Q: What surface does this nanobody cover on its target, the archaeal prefoldin subunit beta?

Target: MVELNLTPHLQEKLEQAQKLQGELEVIVAQRYQLEVSLKEVEKSLEELEKVGDDAPIYKHVGSILVRAKSKDEVKKELEEKKEMLELRIKAVQRQQELLQKKYEEIQREFAAAYGGGAVSG

Starting nanobody: EVQLVESGGGLVQPGGSLRLSCTTSTSLNNLFRTGWYRQAPGKQRELVASILAAGRTDYADSMKGRFTISRDNARNTVFLEMNNLTTEDTAVYYCNAKEPTPFDEEYNYWGQGTQVTVSS

Backbone model:
Amino acid sequence: MVELNLTPHLQEKLEQAQKLQGELEVIVAQRYQLEVSLKEVEKSLEELEKVGDDAPIYKHVGSILVRAKSKDEVKKELEEKKEMLELRIKAVQRQQELLQKKYEEIQREFAAAYGGGAVSG
Amino acid sequence: EVQLVESGGGLVQPGGSLRLSCTTSTSLNNLFRTGWYRQAPGKQRELVASILAAGRTDYADSMKGRFTISRDNARNTVFLEMNNLTTEDTAVYYCNAKEPTPFDEEYNYWGQGTQVTVSS
Repeated sequence: MVELNLTPHLQEKLEQAQKLQGELEVIVAQRYQLEVSLKEVEKSLEELEKVGDDAPIYKHVGSILVRAKSKDEVKKELEEKKEMLELRIKAVQRQQELLQKKYEEIQREFAAAYGGGAVSG
Repeated sequence: EVQLVESGGGLVQPGGSLRLSCTTSTSLNNLFRTGWYRQAPGKQRELVASILAAGRTDYADSMKGRFTISRDNARNTVFLEMNNLTTEDTAVYYCNAKEPTPFDEEYNYWGQGTQVTVSS
């Protein structure tokens, strides 16, 4: 019997691999956005440290600018945002690693099923 | 999924002290904020104290000075030390944890609660 078509099991695995690749693309894009946001917060903290305690500081609240109560208030808000972003990046990295491992397992299943013809992704 | 296990509640006389513990199933450094809420009979659940992964603490105004939140990262445990208790502190105390997600929403986890009763 010549196997010219994928078995139902392997066709299901192919569909899973395609879904995983799509999920990987989404998670990689999210990681990039979070890393850009983190760099922006880090730059803002760096610039804020150069500002005198008595200088006026404004922040966006939706579509308007509102004067901040103090440099310390802004610093606290930025530090919390930085901490949240760092934790989110860790969560994204862990999800990315999980998805990659699942994808690699499917690649190994194809390699085992077709006698070692490598299907490298 | 983060699991939270509370302990340390019980019956205490006015003026007494209790120490509540909450053990988490993940590192406290993976959680943005952990803390304690309480719900007294007939009242809404309210914040008592919370602590950020970086260590900064927040307290409800009425608890400041009497209650202390702390953590032991090695044991994945958050503590609430409650001193000079009054009958108004009688409530179910809940451990809470907020886990960051890859996207904009946090997962919010609650323990089952531990009863604290202050009665003479």

A: It covers a helical surface where the target's hydrophobic Met84 and Leu87 lie between acidic Glu80 and Glu83 and basic Arg88, with Val26, Ile27 and Gln30 nearby. CDR2 faces the acidic end, CDR1 the middle, and CDR3 stretches from Met84 to Val26. Numbering is sequential along each chain, not by an antibody scheme. However believable, all structures and binding effects here are computed rather than measured. Each design changes the template, meaning the best nanobody so far.

Q: What comes of Leu52→Arg, Pro102→Leu and Glu105→Asp?

A: The calculation strongly disfavors them. In the template, CDR2's Leu52 rests on target Glu80, CDR3's Pro102 fits against target Ile27, Ala91 and Val92, and Glu105 has no stable partner. The new design cannot be placed reliably, perhaps because the loop needs proline's rigid ring.

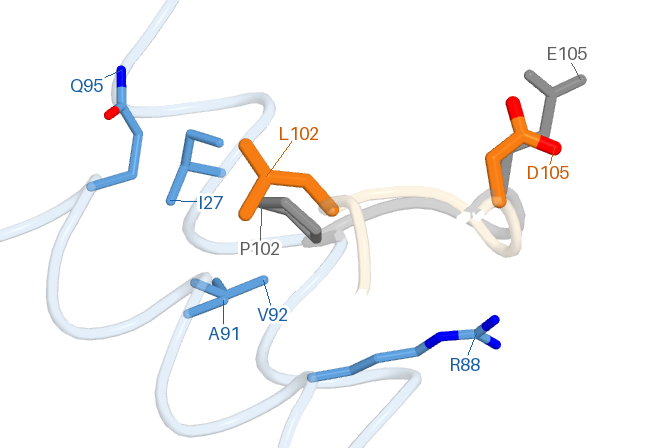
Pro102→Leu and Glu105→Asp near target Ile27, Arg88 and Val92, with old side chains gray, new ones orange and target residues blue. Throughout, dashed lines are the polar contacts of just the one model drawn; the discussion ignores those that don't recur across predictions.

Q: And Phe32→Tyr with Pro100→Phe?

A: This pair is predicted to impair binding severely. Phe32 in CDR1 and Pro100 in CDR3 both cover target Met84 and Leu87. Larger aromatics may crowd that patch, though no dependable structure emerges to show it.

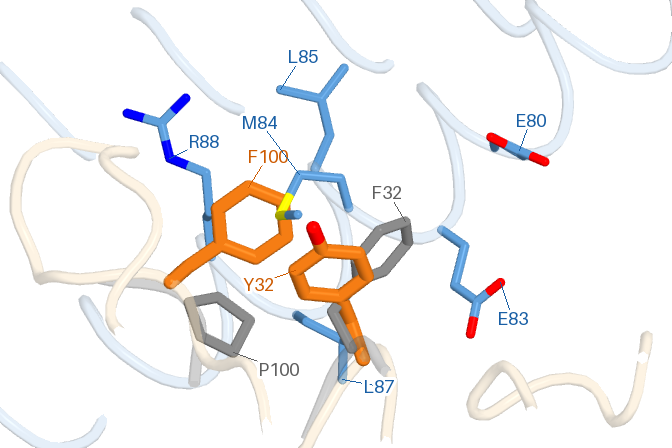
Pro100→Phe and Phe32→Tyr, overlaid on the template's pose, near target Met84 and Leu87.

Q: What about Phe32→Ile, Arg33→Trp and Ala53→Asp?

A: They are computed to be highly unfavorable, and the new contacts are uncertain. The template's Arg33 only grazes target Glu80, and Ala53 grazes target Glu83 and Leu87. Removing a positive charge and adding a negative one plausibly suits this acidic area poorly.

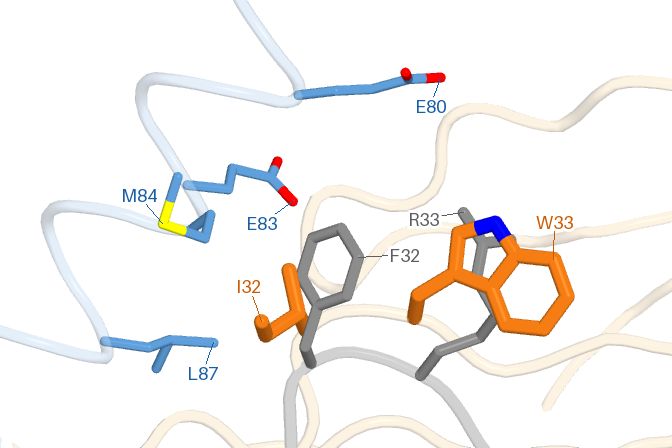
Phe32→Ile and Arg33→Trp beside target Glu80, Glu83 and Met84.

Q: How do Phe32→Trp, Leu52→Thr and Phe103→Tyr fare?

A: They are expected to reduce affinity. CDR3's Phe103 lies against target Val26, Ile27 and Gln30, where an added hydroxyl might be awkward to bury. With no trustworthy placement, the other changes remain equally suspect.

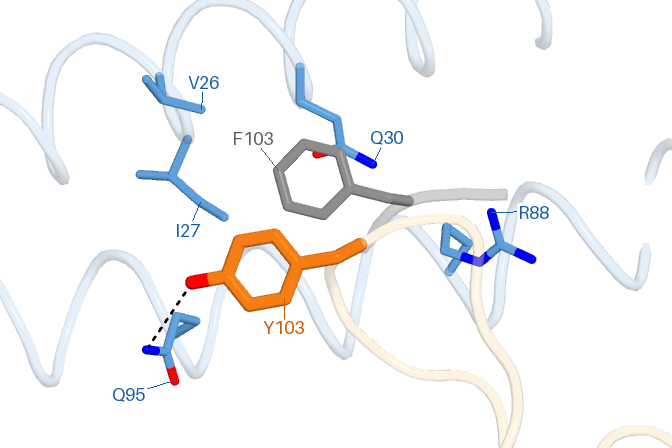
Phe103→Tyr beside target Val26, Ile27 and Gln30.

Q: And Phe32→Leu with Pro100→Ala?

A: That design is predicted to be very damaging. Both side chains shrink, which could leave target Met84 and Leu87 poorly covered, although the new arrangement is unresolved.

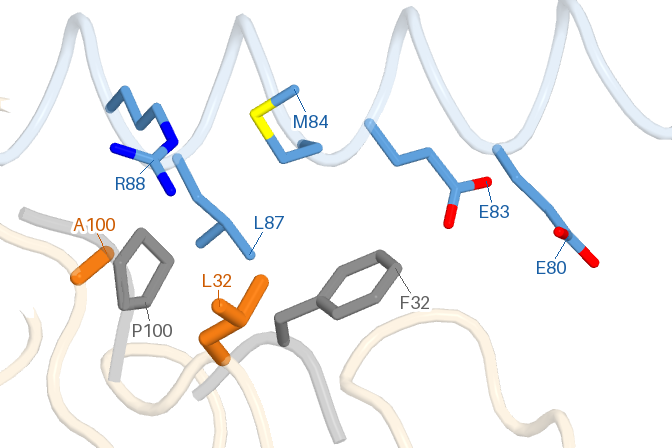
Phe32→Leu and Pro100→Ala near target Met84, Leu87 and Arg88.

Q: What happens with Leu52→Arg, Ala54→Ser and Thr101→Gly?

A: They are predicted to improve binding, and this design becomes the template. Arg52 keeps leucine's packing on target Glu80 and adds salt bridges to Glu80 and Glu83. Ser54 hydrogen-bonds to target Glu83, as alanine did through the backbone, and Gly101 retains the backbone bond to target Arg88.

Elsewhere, Glu105 gains a backbone bond to that arginine while Pro102 loses its own, Arg56 loses its bridge to target Glu80, and Glu106 eases off target Met84. Charge pairing is a likely benefit, but no change is isolated.

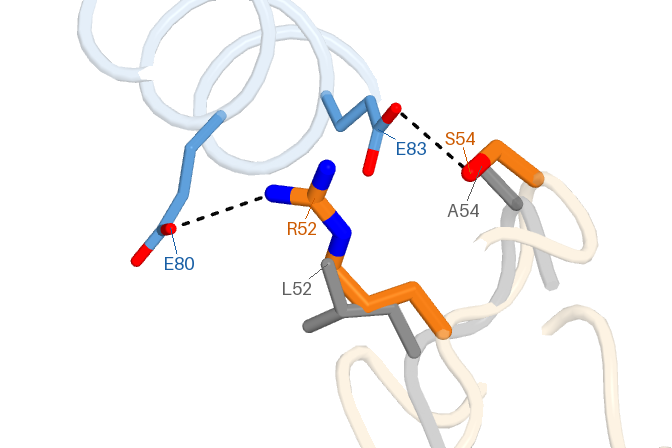
Leu52→Arg and Ala54→Ser beside target Glu80 and Glu83.

Q: What do Leu31→Trp and Phe32→Leu do?

A: They are predicted to be tolerated, with no real difference, so the template stays. Either residue at position 31 merely brushes target Leu87. Leu32 still covers target Met84 and Leu87 but gives up phenylalanine's contact with Glu80 and Glu83. Ala53 now meets target Glu83, while Arg52 loses its bridge to target Glu80.

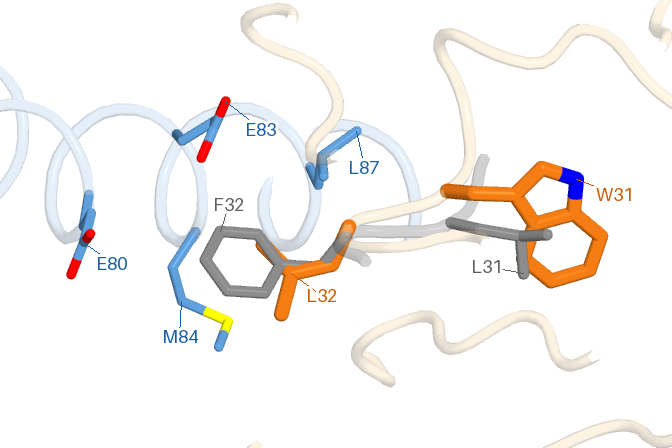
Phe32→Leu and Leu31→Trp near target Glu83, Met84 and Leu87.

Q: And Leu31→Ser, Gly101→Arg and Pro102→Asp?

A: These are heavily disfavored by the calculation, which finds no convincing complex. Gly101 bonds through the backbone to target Arg88, which another arginine might repel. Replacing Pro102 with aspartate would also put a charge against the target's nonpolar Ala91 and Val92.

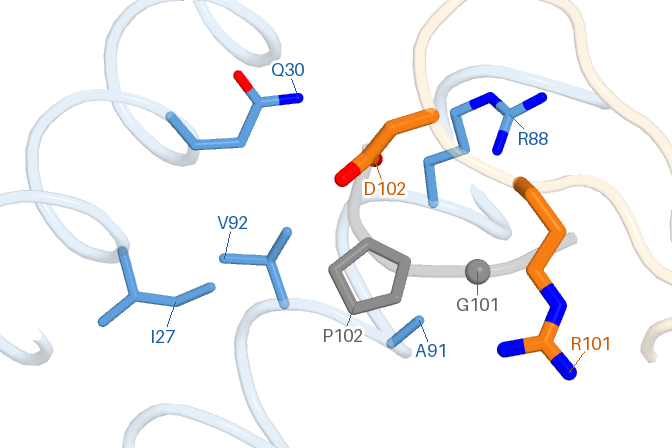
Pro102→Asp and Gly101→Arg, overlaid on the template's pose, near target Arg88, Ala91 and Val92.

Q: What about Asn30→Asp with Glu106→Asn?

A: The pair is computed to be favorable and joins the template. In CDR1, Asn30 only skimmed target Leu87 and Arg94, whereas Asp30 forms a salt bridge with target Lys90. In CDR3, Asn106 trades a faint contact with target Met84 for a hydrogen bond to Arg88. Either new partnership with a basic residue could account for the gain.

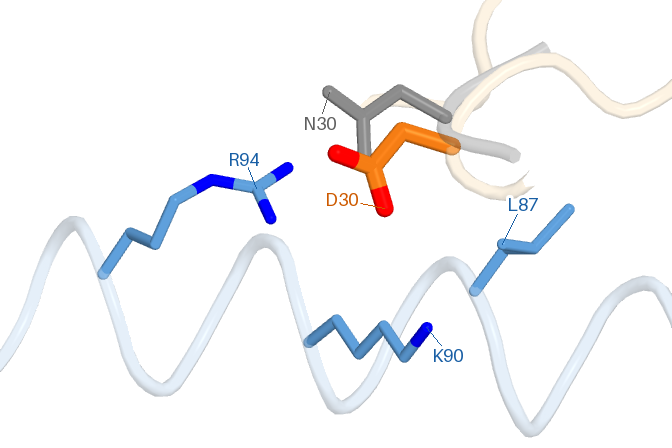
Asn30→Asp beside target Leu87, Lys90 and Arg94.

Q: How does Phe32→Leu fare with Glu105→Asp?

A: Together they are predicted to impair binding. Asp105 preserves the backbone bond to target Arg88, but Leu32 again withdraws from target Glu80 and Glu83. Arg52 loses its bridge to the former and Ser54 its packing on the latter. Arg56 switches from target Glu79 to Glu80 and nears the target's positive Lys76, so CDR2 may fit less well.

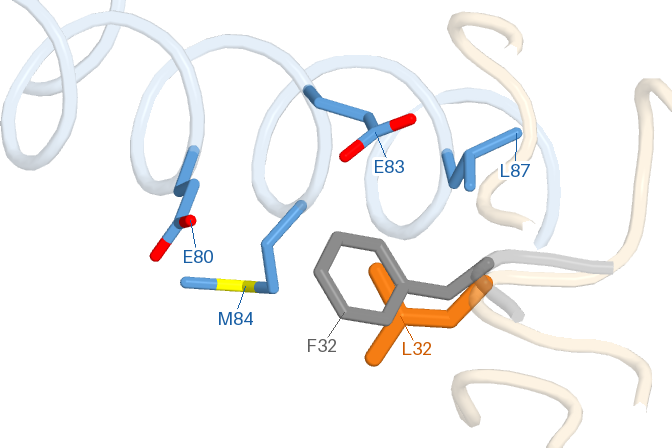
Phe32→Leu beside target Glu80, Glu83, Met84 and Leu87.

Q: And Leu31→Met with Asp104→Val?

A: They are expected to reduce affinity sharply. Before and after, position 31 hardly reaches target Leu87, and position 104 hardly reaches target Arg88. Phe32 slips off target Glu80, but the contacts do not explain so large an effect.

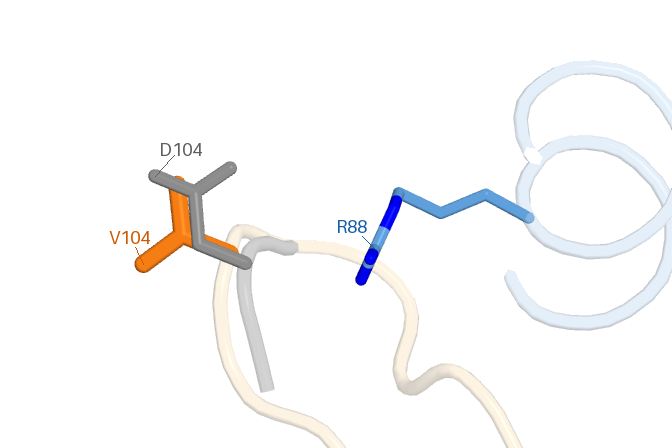
Asp104→Val near target Arg88.

Q: What follows from Asp30→Glu, Glu99→Ser and Asn106→Tyr?

A: The result is computed to be very unfavorable, with no reliable binding geometry. Glu99 has only a glancing contact with target Arg94, but Asp30 and Asn106 engage target Lys90 and Arg88. Longer side chains may spoil those polar pairings.

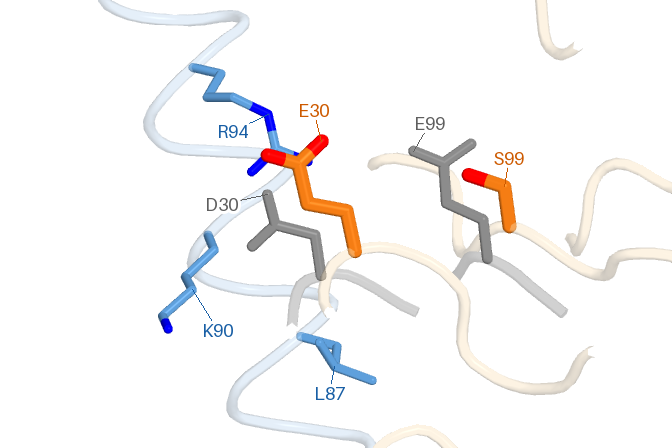
Asp30→Glu and Glu99→Ser near target Lys90 and Arg94.

Q: What about Phe32→Leu, Ala53→Ile and Pro100→Leu?

A: This combination is predicted to be advantageous and becomes the template. Leu32 again covers just Met84 and Leu87 of the target, but Ile53 packs against target Glu83 and Leu87, where alanine had no lasting contact. Leu100 takes over proline's place on target Met84, Leu87 and Arg88. Asn29 gains a backbone bond to target Lys90, and Arg56 replaces Arg52 in bridging to target Glu80.

Earlier designs with Leu32 bring no predicted gain, so its larger aliphatic neighbors may be what completes the hydrophobic cover.

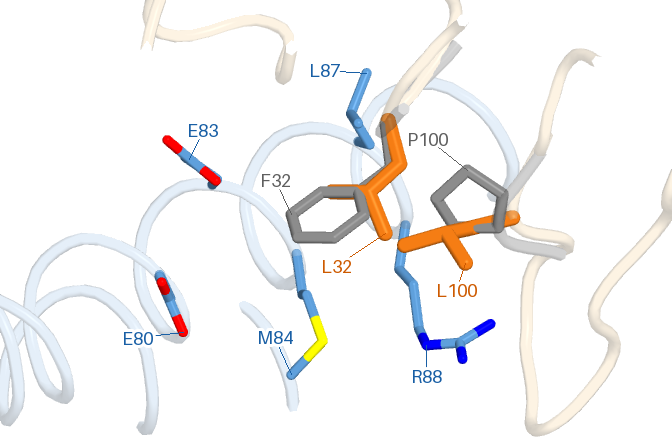
Pro100→Leu and Phe32→Leu beside target Met84, Leu87 and Arg88.

Q: And Asp30→Glu, Arg52→His and Pro102→Leu?

A: The calculation disfavors them by a wide margin and leaves the pose uncertain. Histidine, shorter and mostly neutral, would probably lose Arg52's bridge to target Glu83. The other changes may disturb contacts with target Lys90, Ala91 and Val92.

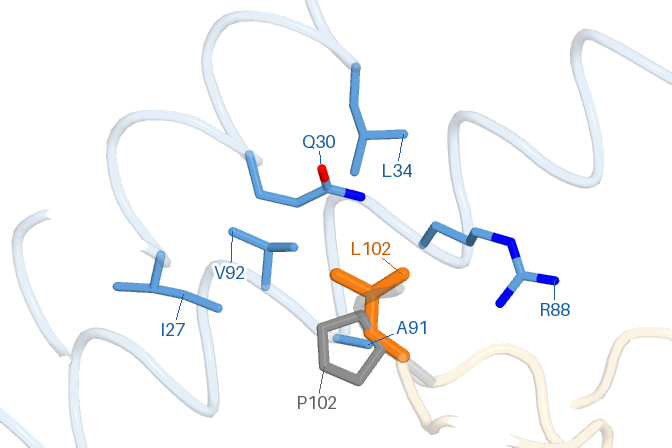
Pro102→Leu, overlaid on the template's pose, near target Gln30, Ala91 and Val92.

Q: How do Arg56→Trp, Pro102→Gly and Phe103→Ile fare?

A: They are predicted to be severely damaging. Arg56 leans on target Lys76 and forms salt bridges with Glu79 and Glu80, which tryptophan cannot do. Glycine and isoleucine might also loosen CDR3 around target Gln30, but no credible complex shows this.

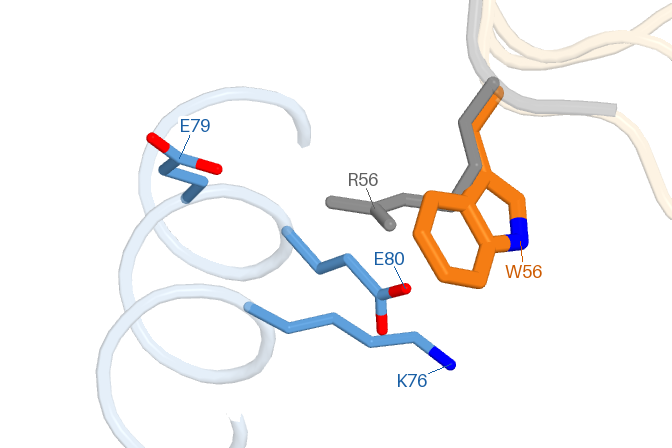
Arg56→Trp, overlaid on the template's pose, near target Lys76, Glu79 and Glu80.

Q: What about Pro102→Tyr with Asn106→Gly?

A: Affinity is expected to fall steeply, and the new contacts are unknown. Tyrosine may be too bulky for proline's place on target Ala91 and Val92, and glycine has no side chain to bond with target Arg88.

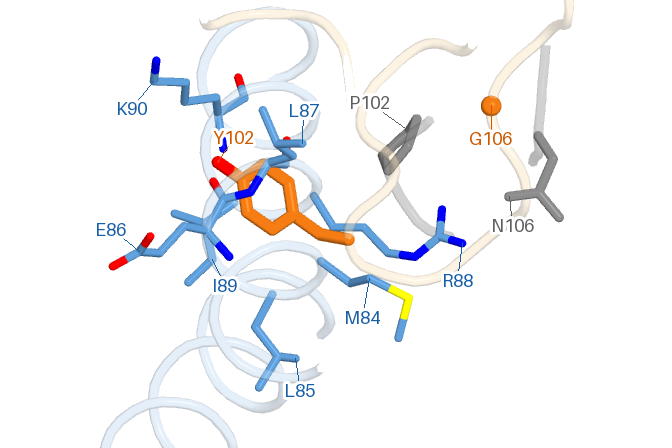
Pro102→Tyr and Asn106→Gly near target Met84, Leu87 and Arg88.

Q: Which design is best overall?

A: It carries Asn30→Asp, Phe32→Leu, Leu52→Arg, Ala53→Ile, Ala54→Ser, Pro100→Leu, Thr101→Gly and Glu106→Asn. Together they are predicted to improve binding greatly over the start, with a confidently modelled interface.

Final nanobody: EVQLVESGGGLVQPGGSLRLSCTTSTSLNDLLRTGWYRQAPGKQRELVASIRISGRTDYADSMKGRFTISRDNARNTVFLEMNNLTTEDTAVYYCNAKELGPFDENYNYWGQGTQVTVSS

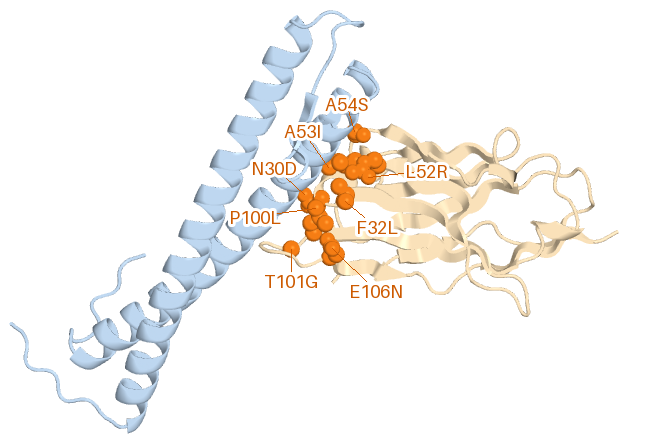
The whole final complex, with the target pale blue, the binder pale orange and side chains that differ from the start as orange spheres.

Q: So what does this target want from a binder?

A: The predictions favor a hydrophobic center flanked by complementary charges. The binder's aliphatic Leu32, Ile53 and Leu100 cover the target's Met84 and Leu87 patch. Positive Arg52 and Arg56, with the small, polar Ser54, meet target Glu79, Glu80 and Glu83, while negative Asp30 pairs with target Lys90. Asn106 and CDR3 backbone bonds hold target Arg88, compact Pro102 sits on target Ala91 and Val92, and aromatic Phe103 covers target Val26 and Ile27.

They disfavor every design that replaces Pro102 or Phe103, enlarges the aromatic at position 32, or removes an arginine facing the acidic patch. Because the changes always come in groups, these preferences are inferred from combinations.